The target was an ADF-H domain-containing protein from the legume family, Fabaceae, and the sequence may cover just one domain of it. The binder was a nanobody.

Target sequence: MANAASGMAVHDDCKLRFLELKTKRTHRFIVFKIEEQQKQVIVEKLGEPAQGYEDFTASLPADECRYAVYDFEYLTEGNVPKSRIFFIAWSPDTSRVRSKMIYASSKDRFKRELDGIQVELQATDPTEMGLDVFKSRAN

Starting nanobody: DVQLVESGGGVVQPGGSLRLSCVASGYSIRFLIMGWYRQAPGKEREKVAHILRGGTLIYADSAKGRFTISRDESKNTVYLQMNSLRPEDTAAYYCRAVSLAREREYWGQGTLVTVSS

Structure prediction before any mutation:
Amino acid sequence: MANAASGMAVHDDCKLRFLELKTKRTHRFIVFKIEEQQKQVIVEKLGEPAQGYEDFTASLPADECRYAVYDFEYLTEGNVPKSRIFFIAWSPDTSRVRSKMIYASSKDRFKRELDGIQVELQATDPTEMGLDVFKSRAN
Amino acid sequence: DVQLVESGGGVVQPGGSLRLSCVASGYSIRFLIMGWYRQAPGKEREKVAHILRGGTLIYADSAKGRFTISRDESKNTVYLQMNSLRPEDTAAYYCRAVSLAREREYWGQGTLVTVSS
């Protein structure tokens, strides 16, 4: 376990699964959870390559914080398929204040472990993760 | 390697319907971005429709409301249902597959659609 000075470690699976998503495209998304008791970030869920936006948004709990990465796929105006790797900080308004604070304070360190994030979204409700938001930020 | 075989083309009267099929082999379409393109004589190849790996559908303006792209992963097949056909839909129709992971694209041999008036 990598033990950081700030107290929130990153489980080795987080980097491993992210590298698989980035280089082999074997996961469409990854949902990460902070395990407060063990003071670490872990992989909670993996998205199958054929899953998409609806599957991703359904994977996030309505009232709990999470981090996630999502490999958003789109077609350019010239009909070139591309993708952008999004980092999502999901902090719904209905989640516990302590959880929001822990996720907010741990975010930048955790992101540094995930080399290759292209776009970051902070979302507190589903409208901040609408398909139109992904489309506009991918450009 | 990935091979794409189109079928379902033919001659149809204006207002008619056709369903095109594209069977992929050598790789699962669950990892592919699939699409249909067409080329009329003397014109450049143009997009008709795409289906992204996650199921997002993209249509050219000329196809919206008349054509439907779909896929069946269990048969490794992508379809183009074409309704309300017009003479300007006359073209060779090609299946396209793109693998972002392999950084490659694949094309079928085409199937001819003729809408005669």
């Amino acid at each position: 376990m990598a033990n950081a000075a700030s107290g929130m470690a990153v489980h080795d699976d987080c980097k491993l699964r992210f590298l698989e998503l980035k280089t082999k495209r074997t996961h469409r998304f990854i949902v990460f959870k902070i395990e407060e008791q063990q003071k670490q970030v872990i992989v909670e869920k993996l998205g199958e390559p054929a899953q998409g936006y609806e599957d991703f948004t359904a994977s996030l709990p309505a009232d709990e914080c999470r981090y996630a990465v999502y490999d958003f796929e789109y077609l350019t105006e010239g009909n070139v398929p591309k993708s952008r790797i999004f980092f999502i900080a999901w902090s719904p308004d209905t989640s516990r204040v302590r959880s929001k604070m822990i996720y907010a304070s741990s975010k930048d360190r955790f992101k540094r472990e995930l080399d290759g994030i292209q776009v970051e979204l902070q979302a507190t409700d589903p409208t901040e993760m609408g398909l139109d938001v992904f489309k506009s930020r991918a450009n | 390697d990935v091979q794409l075989v189109e079928s379902g083309g033919g001659v149809v009267q204006p207002g008619g319907s056709l369903r095109l099929s594209c069977v992929a082999s050598g790789y699962s379409i669950r990892f592919l971005i699939m699409g249909w393109y067409r080329q009329a004589p003397g014109k450049e190849r143009e997009k008709v429709a795409h289906i992204l790996r996650g199921g997002t559908l993209i249509y050219a303006d000329s196809a919206k409301g008349r054509f439907t792209i779909s896929r069946d992963e269990s048969k490794n097949t992508v379809y183009l249902q074409m309704n309300s056909l017009r003479p300007e839909d006359t073209a060779a129709y090609y299946c396209r597959a793109v693998s972002l992971a392999r950084e490659r694209e694949y094309w079928g041999q085409g199937t001819l659609v003729t809408v005669s008036s």

Numbering is sequential along each chain and follows no antibody scheme. All structures and outcomes here were computed, and none was measured experimentally.

The site on the target combined strand residues (R28, E73 to L75, N79, P81 to S83), loop residues (R25, E48 to G52) and helical residues (Y53, E54, L131).

## Candidate 1: R30S and R53T

Predicted binding strength for the R30S/R53T variant was higher than for the starting design. In CDR1, R30 had formed a salt bridge with target E48, whereas serine only grazed P49 and A50. In CDR2, R53 had paired with target D71 and E73 but also sat near the positive R25 and R28. Threonine kept the backbone hydrogen bond to E73 and added another to the same residue. Relief of charge repulsion may have outweighed the lost salt bridges. This became the current lead.

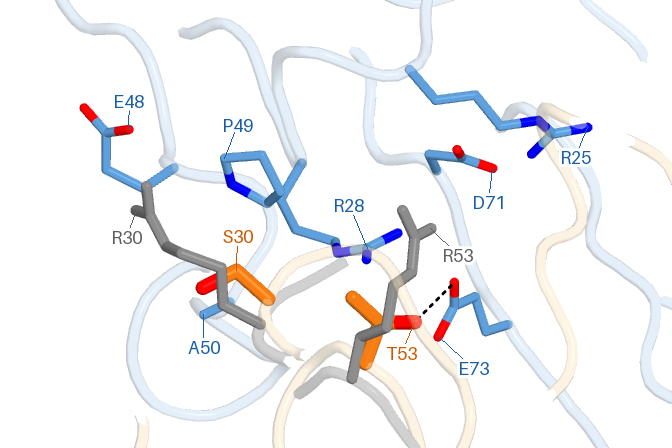
R53T and R30S, with old side chains gray, new ones orange, and target residues including R25, R28, E48 and E73 blue. Throughout, dashed lines are the polar contacts of just the one model drawn; the text follows the consensus of the predictions, so the two can differ.

## Candidate 2: G54I and V98D

Introducing G54I and V98D sharply lowered predicted affinity. G54 in CDR2 had lain just against the target's P49 to G52 loop, and V98 in CDR3 had rested on target P81. The variant could not be placed reliably, so I can only infer that isoleucine crowded the loop or that aspartate suited the nonpolar proline ring poorly.

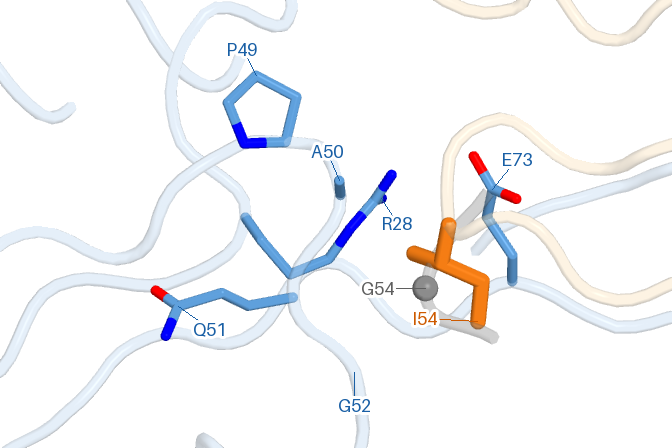
G54I beside target R28, P49 to G52 and E73.

## Candidate 3: S30I and I58Y

Under S30I and I58Y, modelled affinity moved steeply downward. S30 had only brushed target P49 and A50, while I58 in CDR2 had made hydrophobic contact with target L75. Both replacements added bulk, but without a trustworthy pose neither could be singled out.

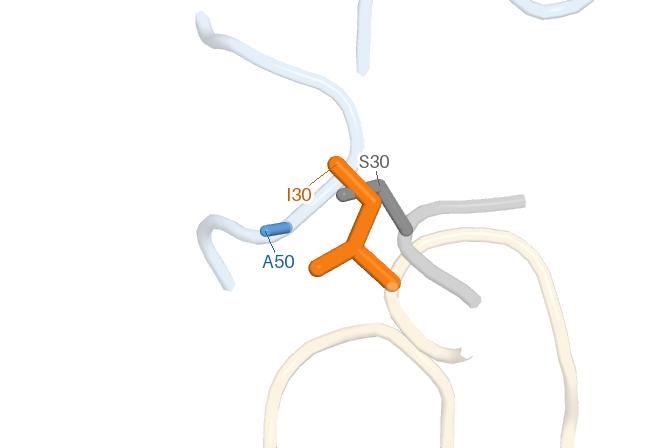
S30I beside target A50.

## Candidate 4: F31Y and T53R

The F31Y/T53R variant was predicted to bind less avidly than the current lead. F31 in CDR1 had leaned on target P49, and T53 had hydrogen-bonded to target E73. The new contacts were uncertain, although restoring arginine may have revived the repulsion from target R25 and R28.

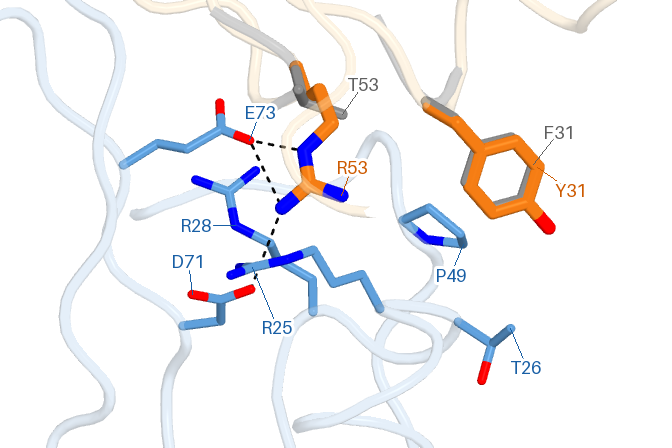
T53R and F31Y near target R25, R28, P49, D71 and E73.

## Candidate 5: G54D and I58V

Computed binding strength for G54D with I58V was far below that of the current lead, and no convincing complex emerged. Aspartate put a charged side chain where glycine had skimmed the target's P49 to G52 loop, and valine shortened the residue that had met target L75. Either could have been costly.

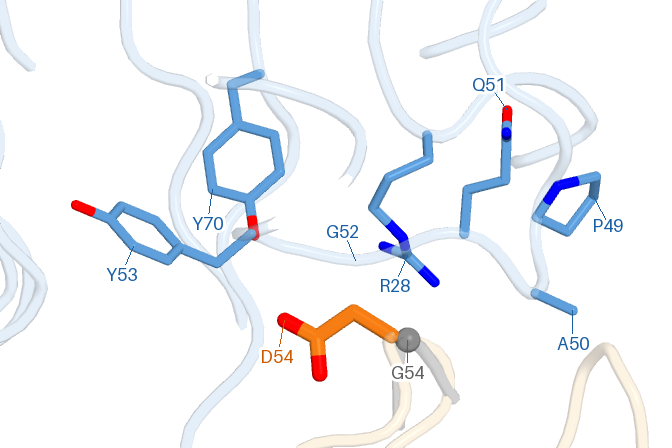
G54D, with the variant laid onto the earlier design's pose, near target R28, P49 to Y53 and Y70.

## Candidate 6: I33T and L52I

Introducing I33T and L52I greatly reduced predicted affinity. I33 in CDR1 had touched target E73 and P81, and L52 in CDR2 had also lain against E73. Threonine is smaller and more polar than isoleucine, and isoleucine branches closer to the backbone than leucine. That may have disturbed the shared packing, though the pose was too uncertain to tell.

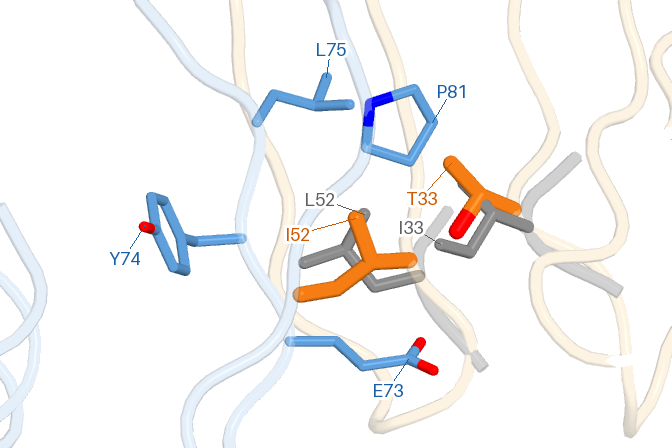
L52I and I33T near target E73, Y74, L75 and P81.

## Candidate 7: I33K and L52D

With I33K and L52D, expected affinity fell a long way, and the binding geometry was unresolved. Two hydrophobic side chains had become charged. Aspartate would plausibly be repelled by target E73, and lysine may have been hard to accommodate beside target P81.

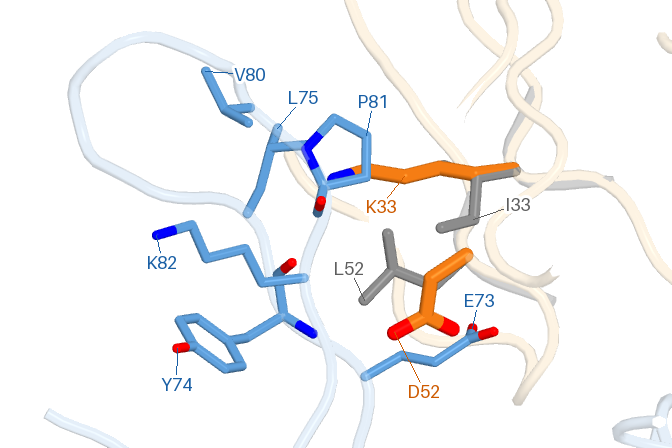
I33K and L52D, superposed on the earlier design's pose, near target E73 to L75 and V80 to K82.

## Candidate 8: F31Y and L100F

The F31Y/L100F variant was expected to bind far less avidly than the current lead. F31 had contacted target P49, and L100 in CDR3 had nestled among target R25, P81 and K82. The added hydroxyl or the rigid ring replacing leucine may have fitted badly, but there was no dependable structure to inspect.

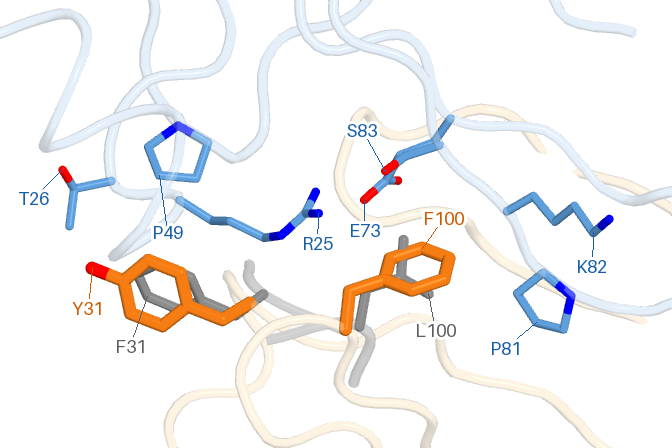
L100F and F31Y near target R25, P49, E73 and P81 to S83.

## Candidate 9: T53N and V98L

Predicted binding for T53N with V98L was much weaker than for the current lead. T53 had made hydrogen bonds to target E73, and V98 had sat on target P81. Each mutation kept the general chemistry but changed the shape, suggesting a tight geometric requirement at one position or both. The new contacts could not be established.

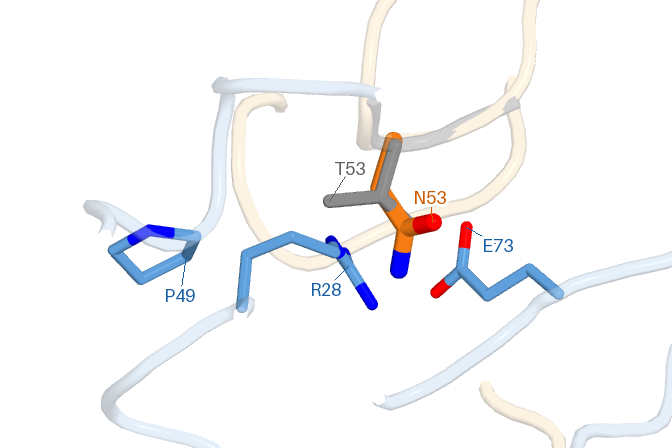
T53N, overlaid on the earlier design's pose, near target R28, P49 and E73.

## Candidate 10: R102L and R104S

Introducing R102L and R104S raised predicted affinity. Neither CDR3 position touched the target consistently before or after, so contacts did not explain the gain. Removing two positive charges may have altered the loop's conformation or its long-range electrostatics. Both mutations were carried forward.

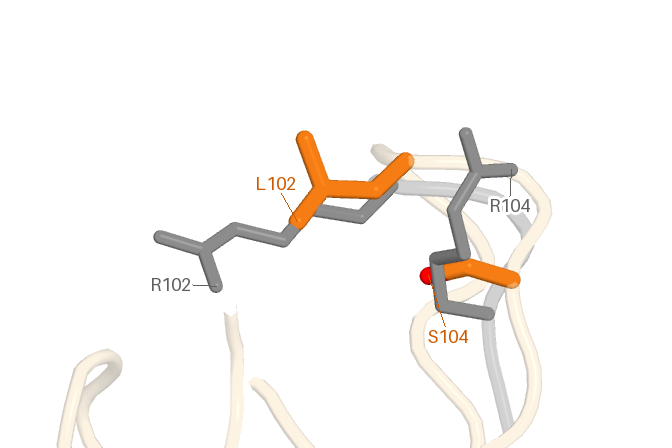
R102L and R104S, with no target residue near enough to draw.

## Candidate 11: S30R and F31L

Under S30R and F31L, modelled affinity moved upward. Where serine had hardly reached the target, R30 regained its salt bridge to target E48 and packed against A50. L31 kept the contact that phenylalanine had made with target P49. The gain could have come from either mutation, and the pair entered the current lead.

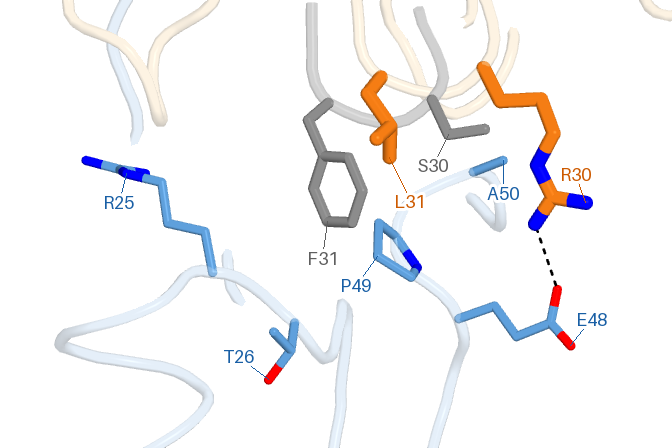
S30R and F31L near target R25, T26 and E48 to A50.

## Candidate 12: R30S and I33S

The R30S/I33S variant was predicted to bind about as well as the current lead. S30 gave up the salt bridge to target E48, and S33 kept target P81 but lost E73. Binder T53 also lost a hydrogen bond to target R28 and its packing against E73. In apparent compensation, binder Y37 met target N79, binder L52 met target Y74, and binder G54 made a backbone hydrogen bond to target E73. Neither mutation was kept.

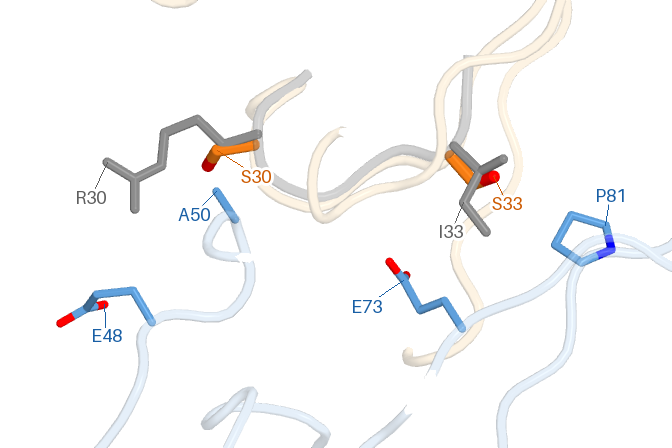
I33S and R30S near target E48, A50, E73 and P81.

## Candidate 13: I58P and Y59K

Computed binding strength for I58P with Y59K exceeded that of the current lead. I58 had lain against target L75, whereas proline only grazed target L131. Position 59 made no lasting contact as either residue.

Elsewhere, binder I33 moved from target E73 and P81 onto L75, and binder L52 left E73. Binder L31 and Y37 gained contacts with target A50 and N79, respectively. Proline restricts the backbone and may have helped reseat the nanobody, although its effect was not separated from that of lysine. This became the current lead.

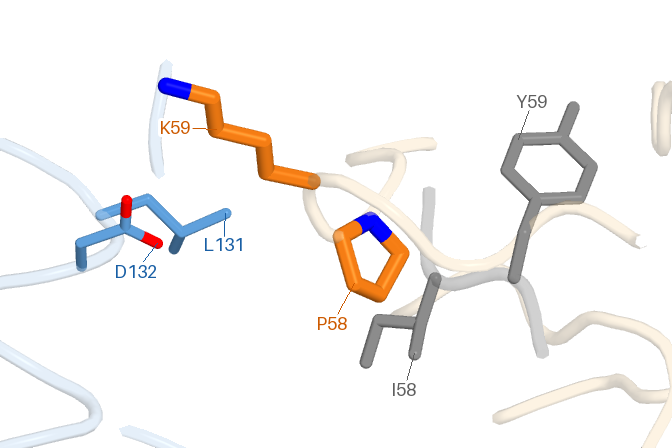
I58P and Y59K near target L131 and D132, with the old binder laid onto the new pose.

## Candidate 14: L31Y and G54D

Introducing L31Y and G54D cut predicted affinity severely. Y31 retained target P49 but lost A50. G54 had shared a backbone-to-backbone hydrogen bond with target A50, whereas aspartate lay against target G52 instead. Binder T56 lost its hydrogen bond and packing with target E54, and binder I33 slid from target L75 back to E73 and P81. A regained salt bridge from binder R30 to target E48 did not rescue the variant. I suspect a side chain at position 54 displaced CDR2, though tyrosine at 31 had also appeared in weaker candidates.

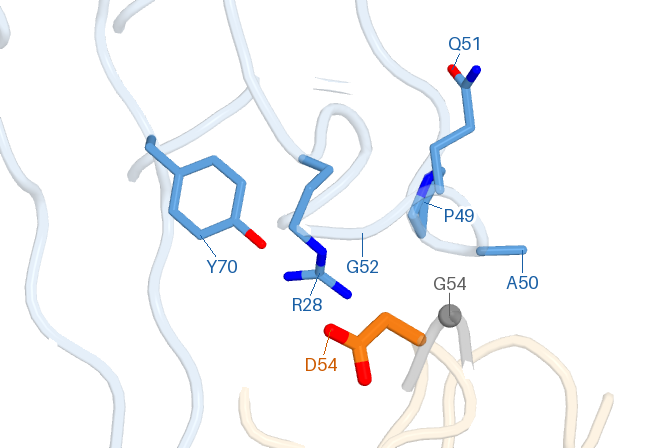
G54D near target R28, P49 to G52 and Y70.

## Candidate 15: R96Q and L100Y

Under R96Q and L100Y, expected affinity dropped steeply, leaving no credible pose. R96 in CDR3 had hydrogen-bonded to the backbone of target N79, and L100 had fitted against target E73, P81, K82 and S83. Glutamine may have been too short, or tyrosine, like phenylalanine earlier, too bulky.

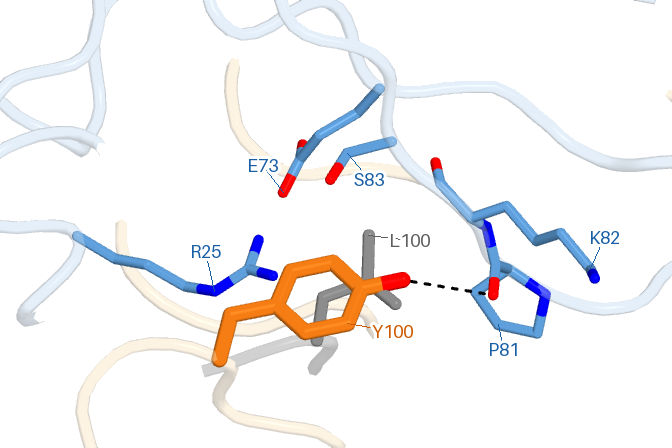
L100Y near target R25, E73 and P81 to S83.

## What the predictions favored

Candidate 13 was the best overall, with a confidently modelled interface and far stronger predicted binding than the start. It carried F31L, R53T, I58P, Y59K, R102L and R104S.

Final nanobody: DVQLVESGGGVVQPGGSLRLSCVASGYSIRLLIMGWYRQAPGKEREKVAHILTGGTLPKADSAKGRFTISRDESKNTVYLQMNSLRPEDTAAYYCRAVSLALESEYWGQGTLVTVSS

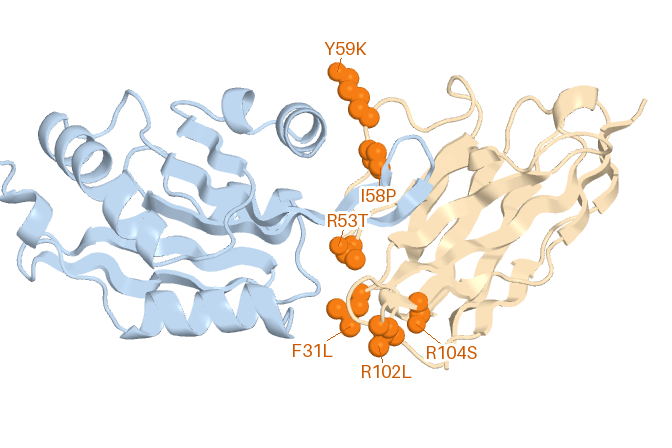
The final complex, with the target pale blue, the binder pale orange and side chains that differ from the start as orange spheres.

The predictions favored moderately sized aliphatic side chains on the binder: L31 against target P49 and A50, I33 (alongside H50) against target L75, V98 against target P81, and L100 against target E73 and P81 to S83. Target N79 was held by packing from framework Y37 and K47 and by hydrogen bonds from binder K47 and R96. In CDR2, G54 bonded to the backbone of target A50, while T56 hydrogen-bonded to target E54 and touched target Y53 and L131. Binder R30 ended up resting on target A50, and its salt bridge appeared dispensable.

The models also preferred threonine at binder position 53, the P58/K59 pair and a less positive CDR3. They disfavored candidates with isoleucine or aspartate in place of G54, tyrosine at 31, an aromatic at 100, or replacements of L52, R96 or V98. Because every mutation came with a partner, each of these preferences remains an inference.